Interviewer: What is the target, and where is the site?

Designer: It is the lactose-specific IIa component of a sugar-importing phosphotransferase system from Lactobacillales. The site lies along its helices, and the binder is a nanobody.

Interviewer: The target sequence is: MSDTKKADTQRLMQLIVKSSKVTSLAMQSMKSALAGDLSSARELLDEAKAKGVEAHNIQTEMIQLEIKGEASSPTLLAVHAQDHFMNSHLLLEMVGIVVEQQKQMKALQERVIKLEQVGETHE

The starting nanobody is: QVQLQESGGGLVQAGGSLRLSCKASGILLRYYLTTWYRQAPGKERELVALIAPDGFIATVDSVKGRFTISRDNVQNTVYLEMNNLKPEDTAVYYCNAHNEYGPSDYWGQGTQVTVSS

The predicted pose of the binder on its target:
Amino acid sequence: MSDTKKADTQRLMQLIVKSSKVTSLAMQSMKSALAGDLSSARELLDEAKAKGVEAHNIQTEMIQLEIKGEASSPTLLAVHAQDHFMNSHLLLEMVGIVVEQQKQMKALQERVIKLEQVGETHE
Amino acid sequence: QVQLQESGGGLVQAGGSLRLSCKASGILLRYYLTTWYRQAPGKERELVALIAPDGFIATVDSVKGRFTISRDNVQNTVYLEMNNLKPEDTAVYYCNAHNEYGPSDYWGQGTQVTVSS
Repeated sequence: MSDTKKADTQRLMQLIVKSSKVTSLAMQSMKSALAGDLSSARELLDEAKAKGVEAHNIQTEMIQLEIKGEASSPTLLAVHAQDHFMNSHLLLEMVGIVVEQQKQMKALQERVIKLEQVGETHE
Repeated sequence: QVQLQESGGGLVQAGGSLRLSCKASGILLRYYLTTWYRQAPGKERELVALIAPDGFIATVDSVKGRFTISRDNVQNTVYLEMNNLKPEDTAVYYCNAHNEYGPSDYWGQGTQVTVSS
């Protein structure tokens, strides 16, 4: 019966599409953070994480089918979908680190500005 | 201005063929994940086929062997070649372009495909 294969193909295509959206939102978050807009960066990162949960749920469902012995053999489509999924999740983690680093950089810059203003006043 | 324009829909007898086009302006589809969706009356929009920037192609099982997706980078157009059409293929077909590395997610207005028995 091909019903399991049919559902797997659609899940794999959905995994590609959802993973692509995670990547897009993560990249937008990173660009906002690098431009100094930390509030937009946080909002976009939260949105990317929410979309990432959707992608992860598809992956979990596929793992559960494999444990039950109901999964089809690996295909090139499955490998490609897994690549998109794993790349999107790695990028999501890396962007989280970048956003945190930019928060610390902004705080440091503000302290430097205050010190420079005090120095100019006393000089 | 970014625009996706679908064309090529129409009325066709069962067993017939149509070729849908999604022509883009303002973006280059070679950098976009381009997806055809369809929505039949009273149903949710569903995936039909996709083509990735690297040229990877996938189609859902219900249309495998009957539908082919392709991209012409010179014409900046993505095609959906539909053969051996069935009444259940009747739907509005939508083109979506999504850039994995940017904010862009664009939709066309849709083109009607009607397959009569």

How are mutants judged?

Designer: All structures and binding effects are computed, not measured, with a model scoring the interface. Each mutant is compared with its parent, the best design so far. Numbering is sequential along each chain, not by an antibody scheme.

Interviewer: The nanobody's CDR3 residue His98 hydrogen-bonds to target Ser20 and rests against Lys21. What does His98Lys do?

Designer: It scores far below the parent, with no reliable binding pose. A long, positive side chain may be unwelcome beside target Lys21.

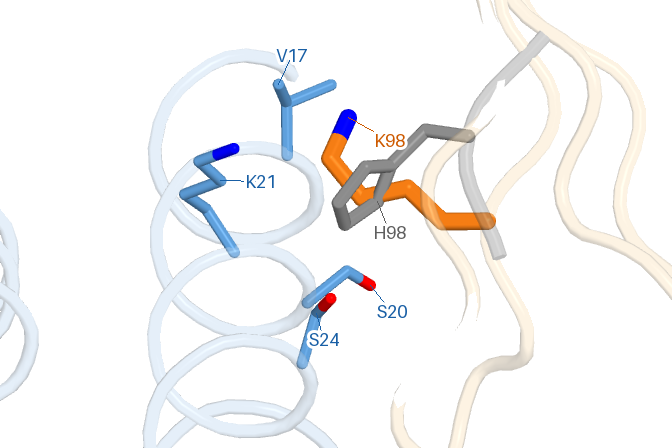
His98Lys near target Ser20, Lys21 and Ser24, with the old side chain gray, the new one orange and target residues blue. In every panel, a dashed line is a polar contact in that particular model; the text follows the consensus of the predictions, so the two can differ.

Interviewer: CDR3's Asp105 forms a salt bridge with target Lys21. How about Asp105Glu?

Designer: The prediction is about level, so the parent stays. The bridge survives, suggesting that charge matters more than length here.

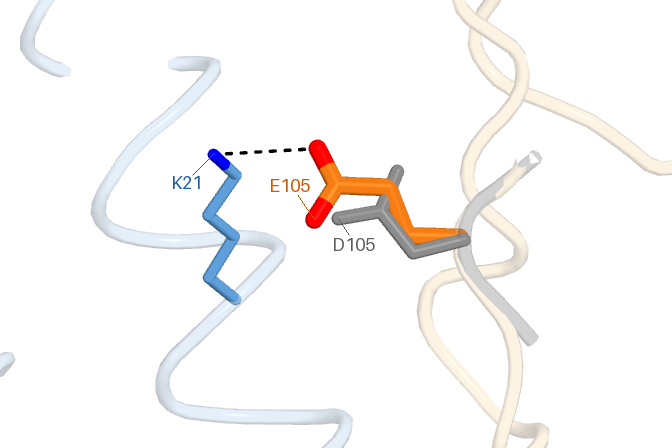
Asp105Glu beside target Lys21.

Interviewer: And Ala52Leu/Pro103Gly/Ser104Leu? Pro103 grazes target Ser24 and Gln28, while the other two make no lasting contact.

Designer: This mutant outperforms the parent in silico and replaces it. In CDR2, Leu52 reaches target His80 and His84. The Gly103 backbone hydrogen-bonds to target Ser24 and Gln28, while Leu104 finds no partner. Added nonpolar contact and a freer loop may both help, but their effects cannot be separated.

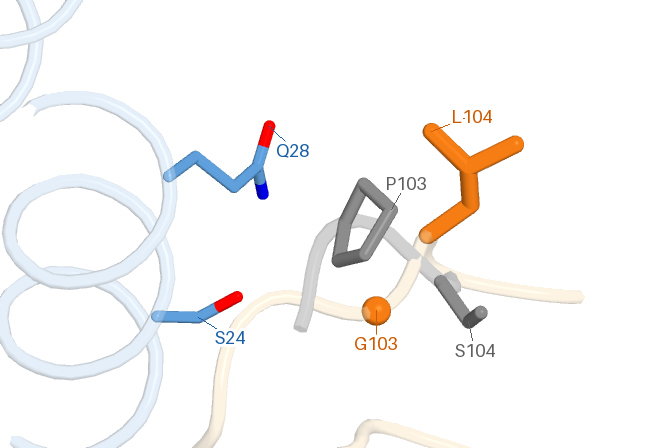
Pro103Gly/Ser104Leu with target Ser24 and Gln28.

Interviewer: Leu50Ser/Gly103Arg/Asp105Thr changes that glycine, the salt-bridging aspartate and a CDR2 leucine lying against target Met13. What happens?

Designer: It comes out far behind in the prediction, and cannot be placed with confidence. Lost hydrophobic contact, lost charge pairing or a crowded loop could each be responsible.

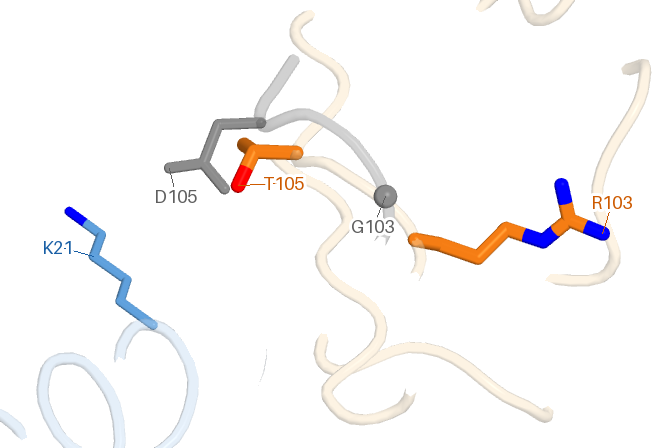
Gly103Arg/Asp105Thr with target Lys21.

Interviewer: His98 still lies against target Ser20 and Lys21, bonding to their backbone. What about His98Asn?

Designer: It is superior by the score and becomes the parent. Asn98 touches target Ser20 and hydrogen-bonds to Ser24. Nearby, Tyr101 gains a bond to target Asn87, and the Gly102 backbone one to target Lys31, though some other bonds disappear. A compact amide probably lets CDR3 settle better.

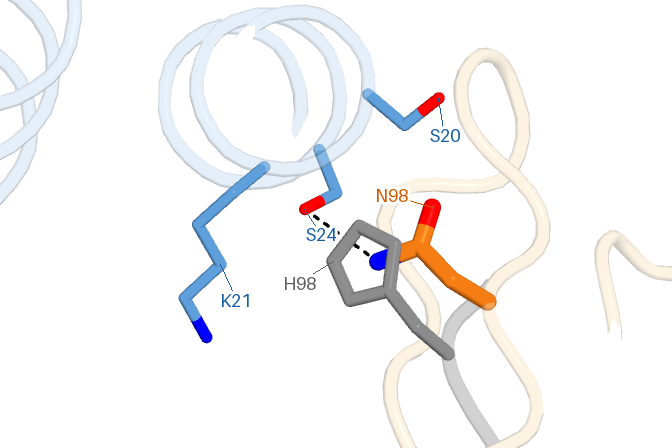
His98Asn with target Ser20, Lys21 and Ser24.

Interviewer: In CDR2, Phe56 covers target Leu76, Leu77 and His80, and Ile57 has no stable partner. How does Phe56Leu/Ile57Thr fare?

Designer: It scores above the parent, and both mutations carry forward. Leu56 keeps the same neighbors, Thr57 stays unengaged, and CDR1's Leu33 gains contact with target Ile16. Leucine may fit this patch more easily, though neither mutation is tested alone.

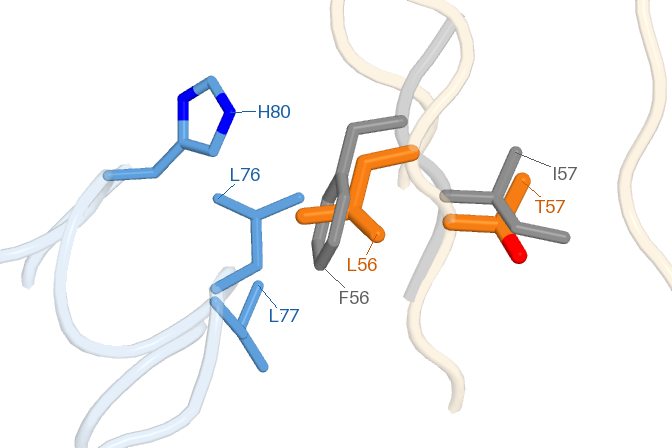
Phe56Leu/Ile57Thr with target Leu76, Leu77 and His80.

Interviewer: CDR2's Asp54 now hydrogen-bonds to target His80. What follows from Asp54Gly?

Designer: The mutant underperforms in silico. The bond vanishes, and Leu56 loses target Leu77 and His80. The aspartate may help hold this loop in place.

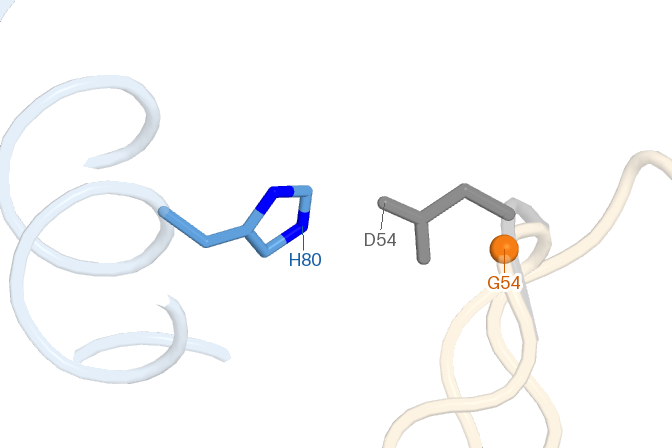
Asp54Gly beside target His80.

Interviewer: Leu50 contacts target Met13, and the Gly103 backbone bonds to target Gln28. What of Leu50Lys/Gly103Asn?

Designer: It is far inferior by the score, and no dependable pose emerges. A charge against methionine could be costly, as could a side chain at 103.

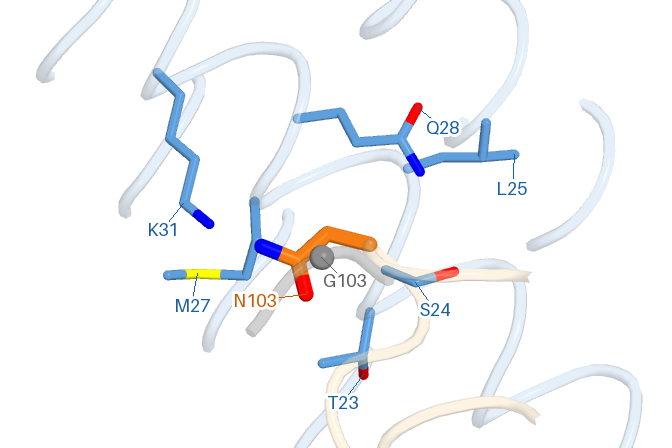
Gly103Asn, overlaid on the parent's pose, near target Ser24, Met27 and Gln28.

Interviewer: And Asn98Ser, where the asparagine touches target Ser20 and bonds to Ser24?

Designer: That comes out behind in the prediction. Ser98 bonds to target Ser20 instead, and the nanobody's Glu100 loses its hold on that residue. Serine may be too short to reach target Ser24.

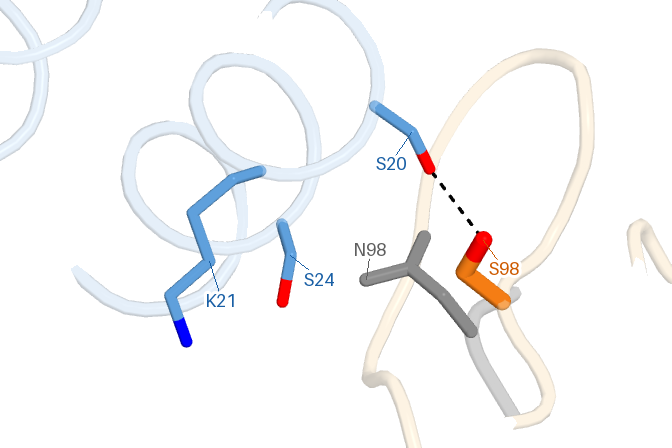
Asn98Ser with target Ser20, Lys21 and Ser24.

Interviewer: Asp54Gln puts an amide in place of the acid bonded to target His80. How does it compare?

Designer: It scores below the parent. Gln54 only brushes that histidine, and Leu56 loses contact with it. Together with the glycine result, this suggests that a short carboxylate suits the spot.

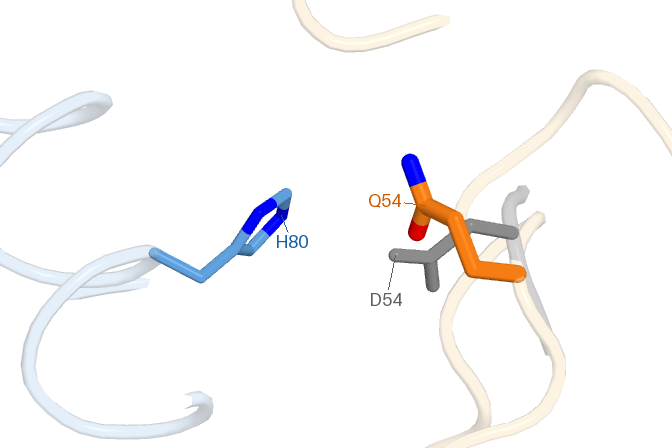
Asp54Gln beside target His80.

Interviewer: Asn98 bonds to target Ser24, and the Gly102 backbone to target Lys31. What does Asn98His/Gly102Phe give?

Designer: An inferior design by the score. Phe102 keeps the backbone bond, but His98 lacks the bond to target Ser24, and Leu33 loses target Ile16 and Val17. That fits the earlier preference for asparagine, although phenylalanine may contribute.

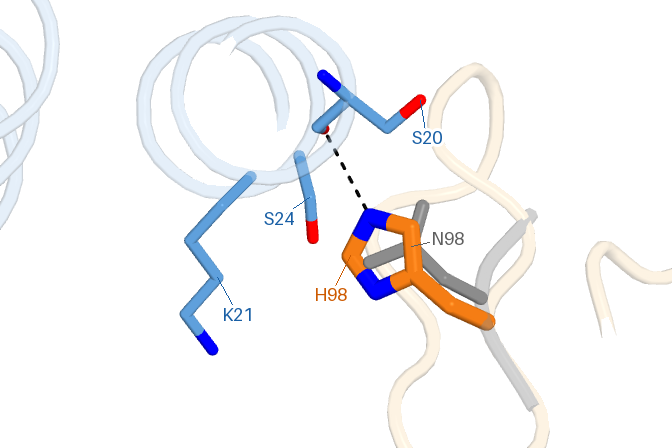
Asn98His with target Ser20, Lys21 and Ser24.

Interviewer: Leu52 leans on target His80. What about Leu52His?

Designer: It roughly ties with the parent, so leucine stays. His52 keeps the contact and adds a hydrogen bond to target His84, whose benefit may be offset by the cost of shedding water.

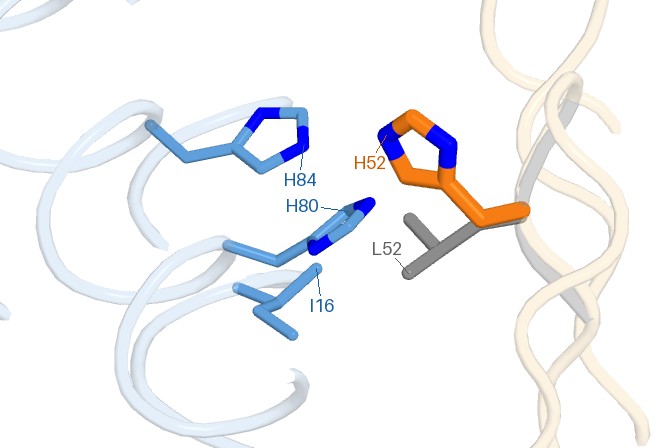
Leu52His with target Ile16, His80 and His84.

Interviewer: Consider Ala58Ile/Asn98Arg/Gly103Ser. CDR2's Ala58 sits against target Met13 and Leu77, while the others bond to target Ser24 and Gln28, respectively.

Designer: It underperforms heavily in silico, without a convincing pose. Arginine at 98 recalls the lysine result, but extra bulk at 58 or 103 could also hurt.

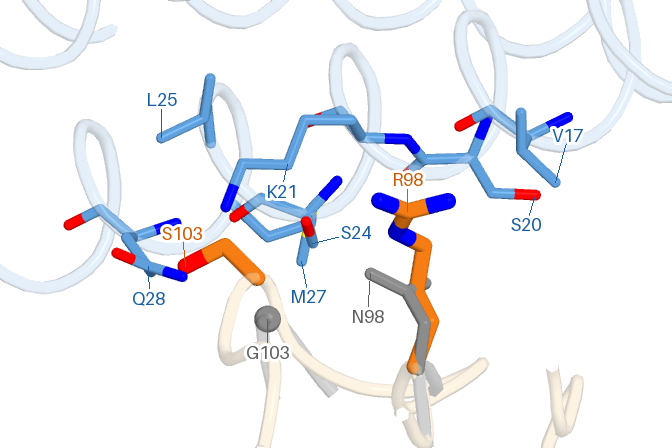
Asn98Arg/Gly103Ser, overlaid on the parent's pose, near target Ser20, Lys21, Ser24 and Gln28.

Interviewer: And Leu52Pro/Tyr101Gly/Gly103Ala? Tyr101 touches target Thr23 and Leu91 and bonds to Asn87. Leu52 meets target His80, and Gly103 target Gln28.

Designer: This one scores far below the parent. Pro52 and Ala103 keep those partners, but Gly101 hardly reaches the target, and Asn98 and Glu100 lose contacts. Removing the large side chain may loosen CDR3, though the other mutations could share the blame.

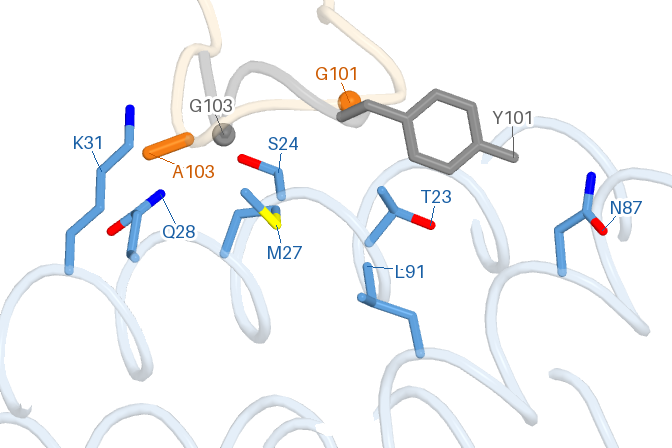
Tyr101Gly/Gly103Ala with target Thr23, Ser24, Gln28, Asn87 and Leu91.

Interviewer: What if that same tyrosine changes alone, as Tyr101Leu?

Designer: The score is essentially unchanged, and tyrosine stays. Leu101 only skims target Thr23, Met27 and Leu91, so the bond to target Asn87 appears dispensable.

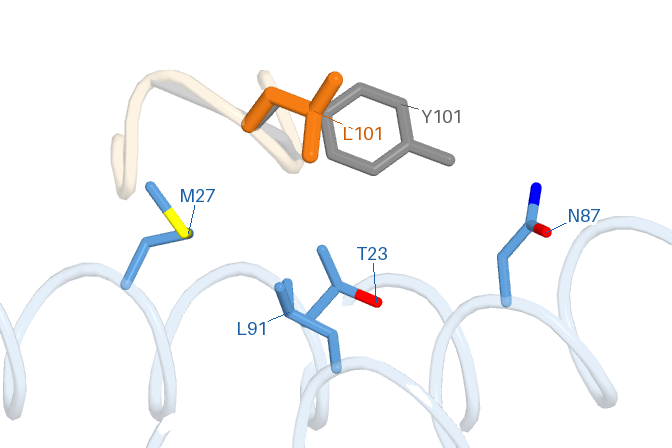
Tyr101Leu with target Thr23, Met27, Asn87 and Leu91.

Interviewer: Leu56 contacts target Leu76, Leu77 and His80, and Ala58 contacts target Met13 and Leu77. How does Leu56Met/Ala58Val do?

Designer: In the prediction, it comes out behind. Both positions keep their partners, so the local contacts do not explain it. Leu33 loses target Ile16 and Val17, perhaps because the nanobody shifts.

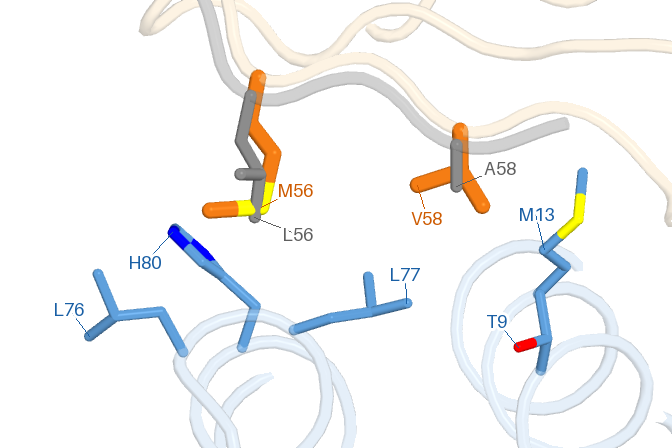
Leu56Met/Ala58Val with target Met13, Leu76, Leu77 and His80.

Interviewer: Which design is best overall?

Designer: The one carrying Ala52Leu/Phe56Leu/Ile57Thr/His98Asn/Pro103Gly/Ser104Leu. It scores far above the start, with moderate confidence in its predicted interface.

Its sequence is: QVQLQESGGGLVQAGGSLRLSCKASGILLRYYLTTWYRQAPGKERELVALILPDGLTATVDSVKGRFTISRDNVQNTVYLEMNNLKPEDTAVYYCNANNEYGGLDYWGQGTQVTVSS

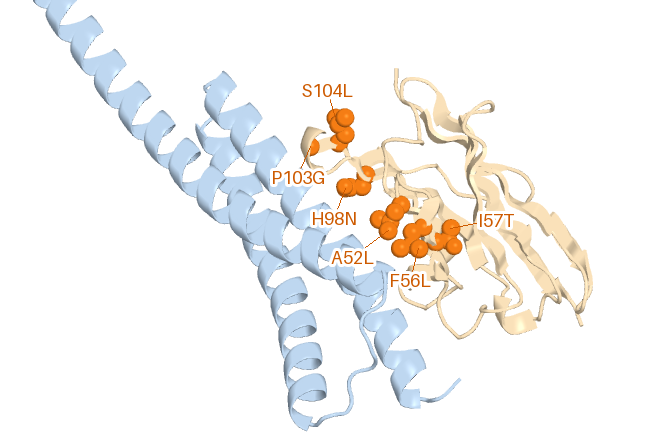
The whole final complex, with the target pale blue, the binder pale orange and side chains that differ from the start as orange spheres.

Interviewer: What does this target want from a binder?

Designer: The predictions favor aliphatic side chains over target Met13, Ile16, Val17, Leu76 and Leu77. The nanobody supplies Leu33, Leu50, Leu56 and Ala58, plus framework Leu47 and Val60. Beside target His80, they favor aspartate at 54 and accept leucine or histidine at 52.

Along the more polar stretch, they favor Asn98 bonding to target Ser24 and accept either acid at 105 opposite target Lys21. Glu100, never varied, bonds to target Ser20 and His84, while the Gly102 and Gly103 backbones reach target Lys31 and Gln28. Tyrosine or leucine serves at 101.

They disfavor lysine or serine at 98, and glycine or glutamine at 54. Polar residues at 50, more bulk at 58, glycine at 101 and replacements for Gly103 also look worth avoiding, though that evidence comes only from combined mutations.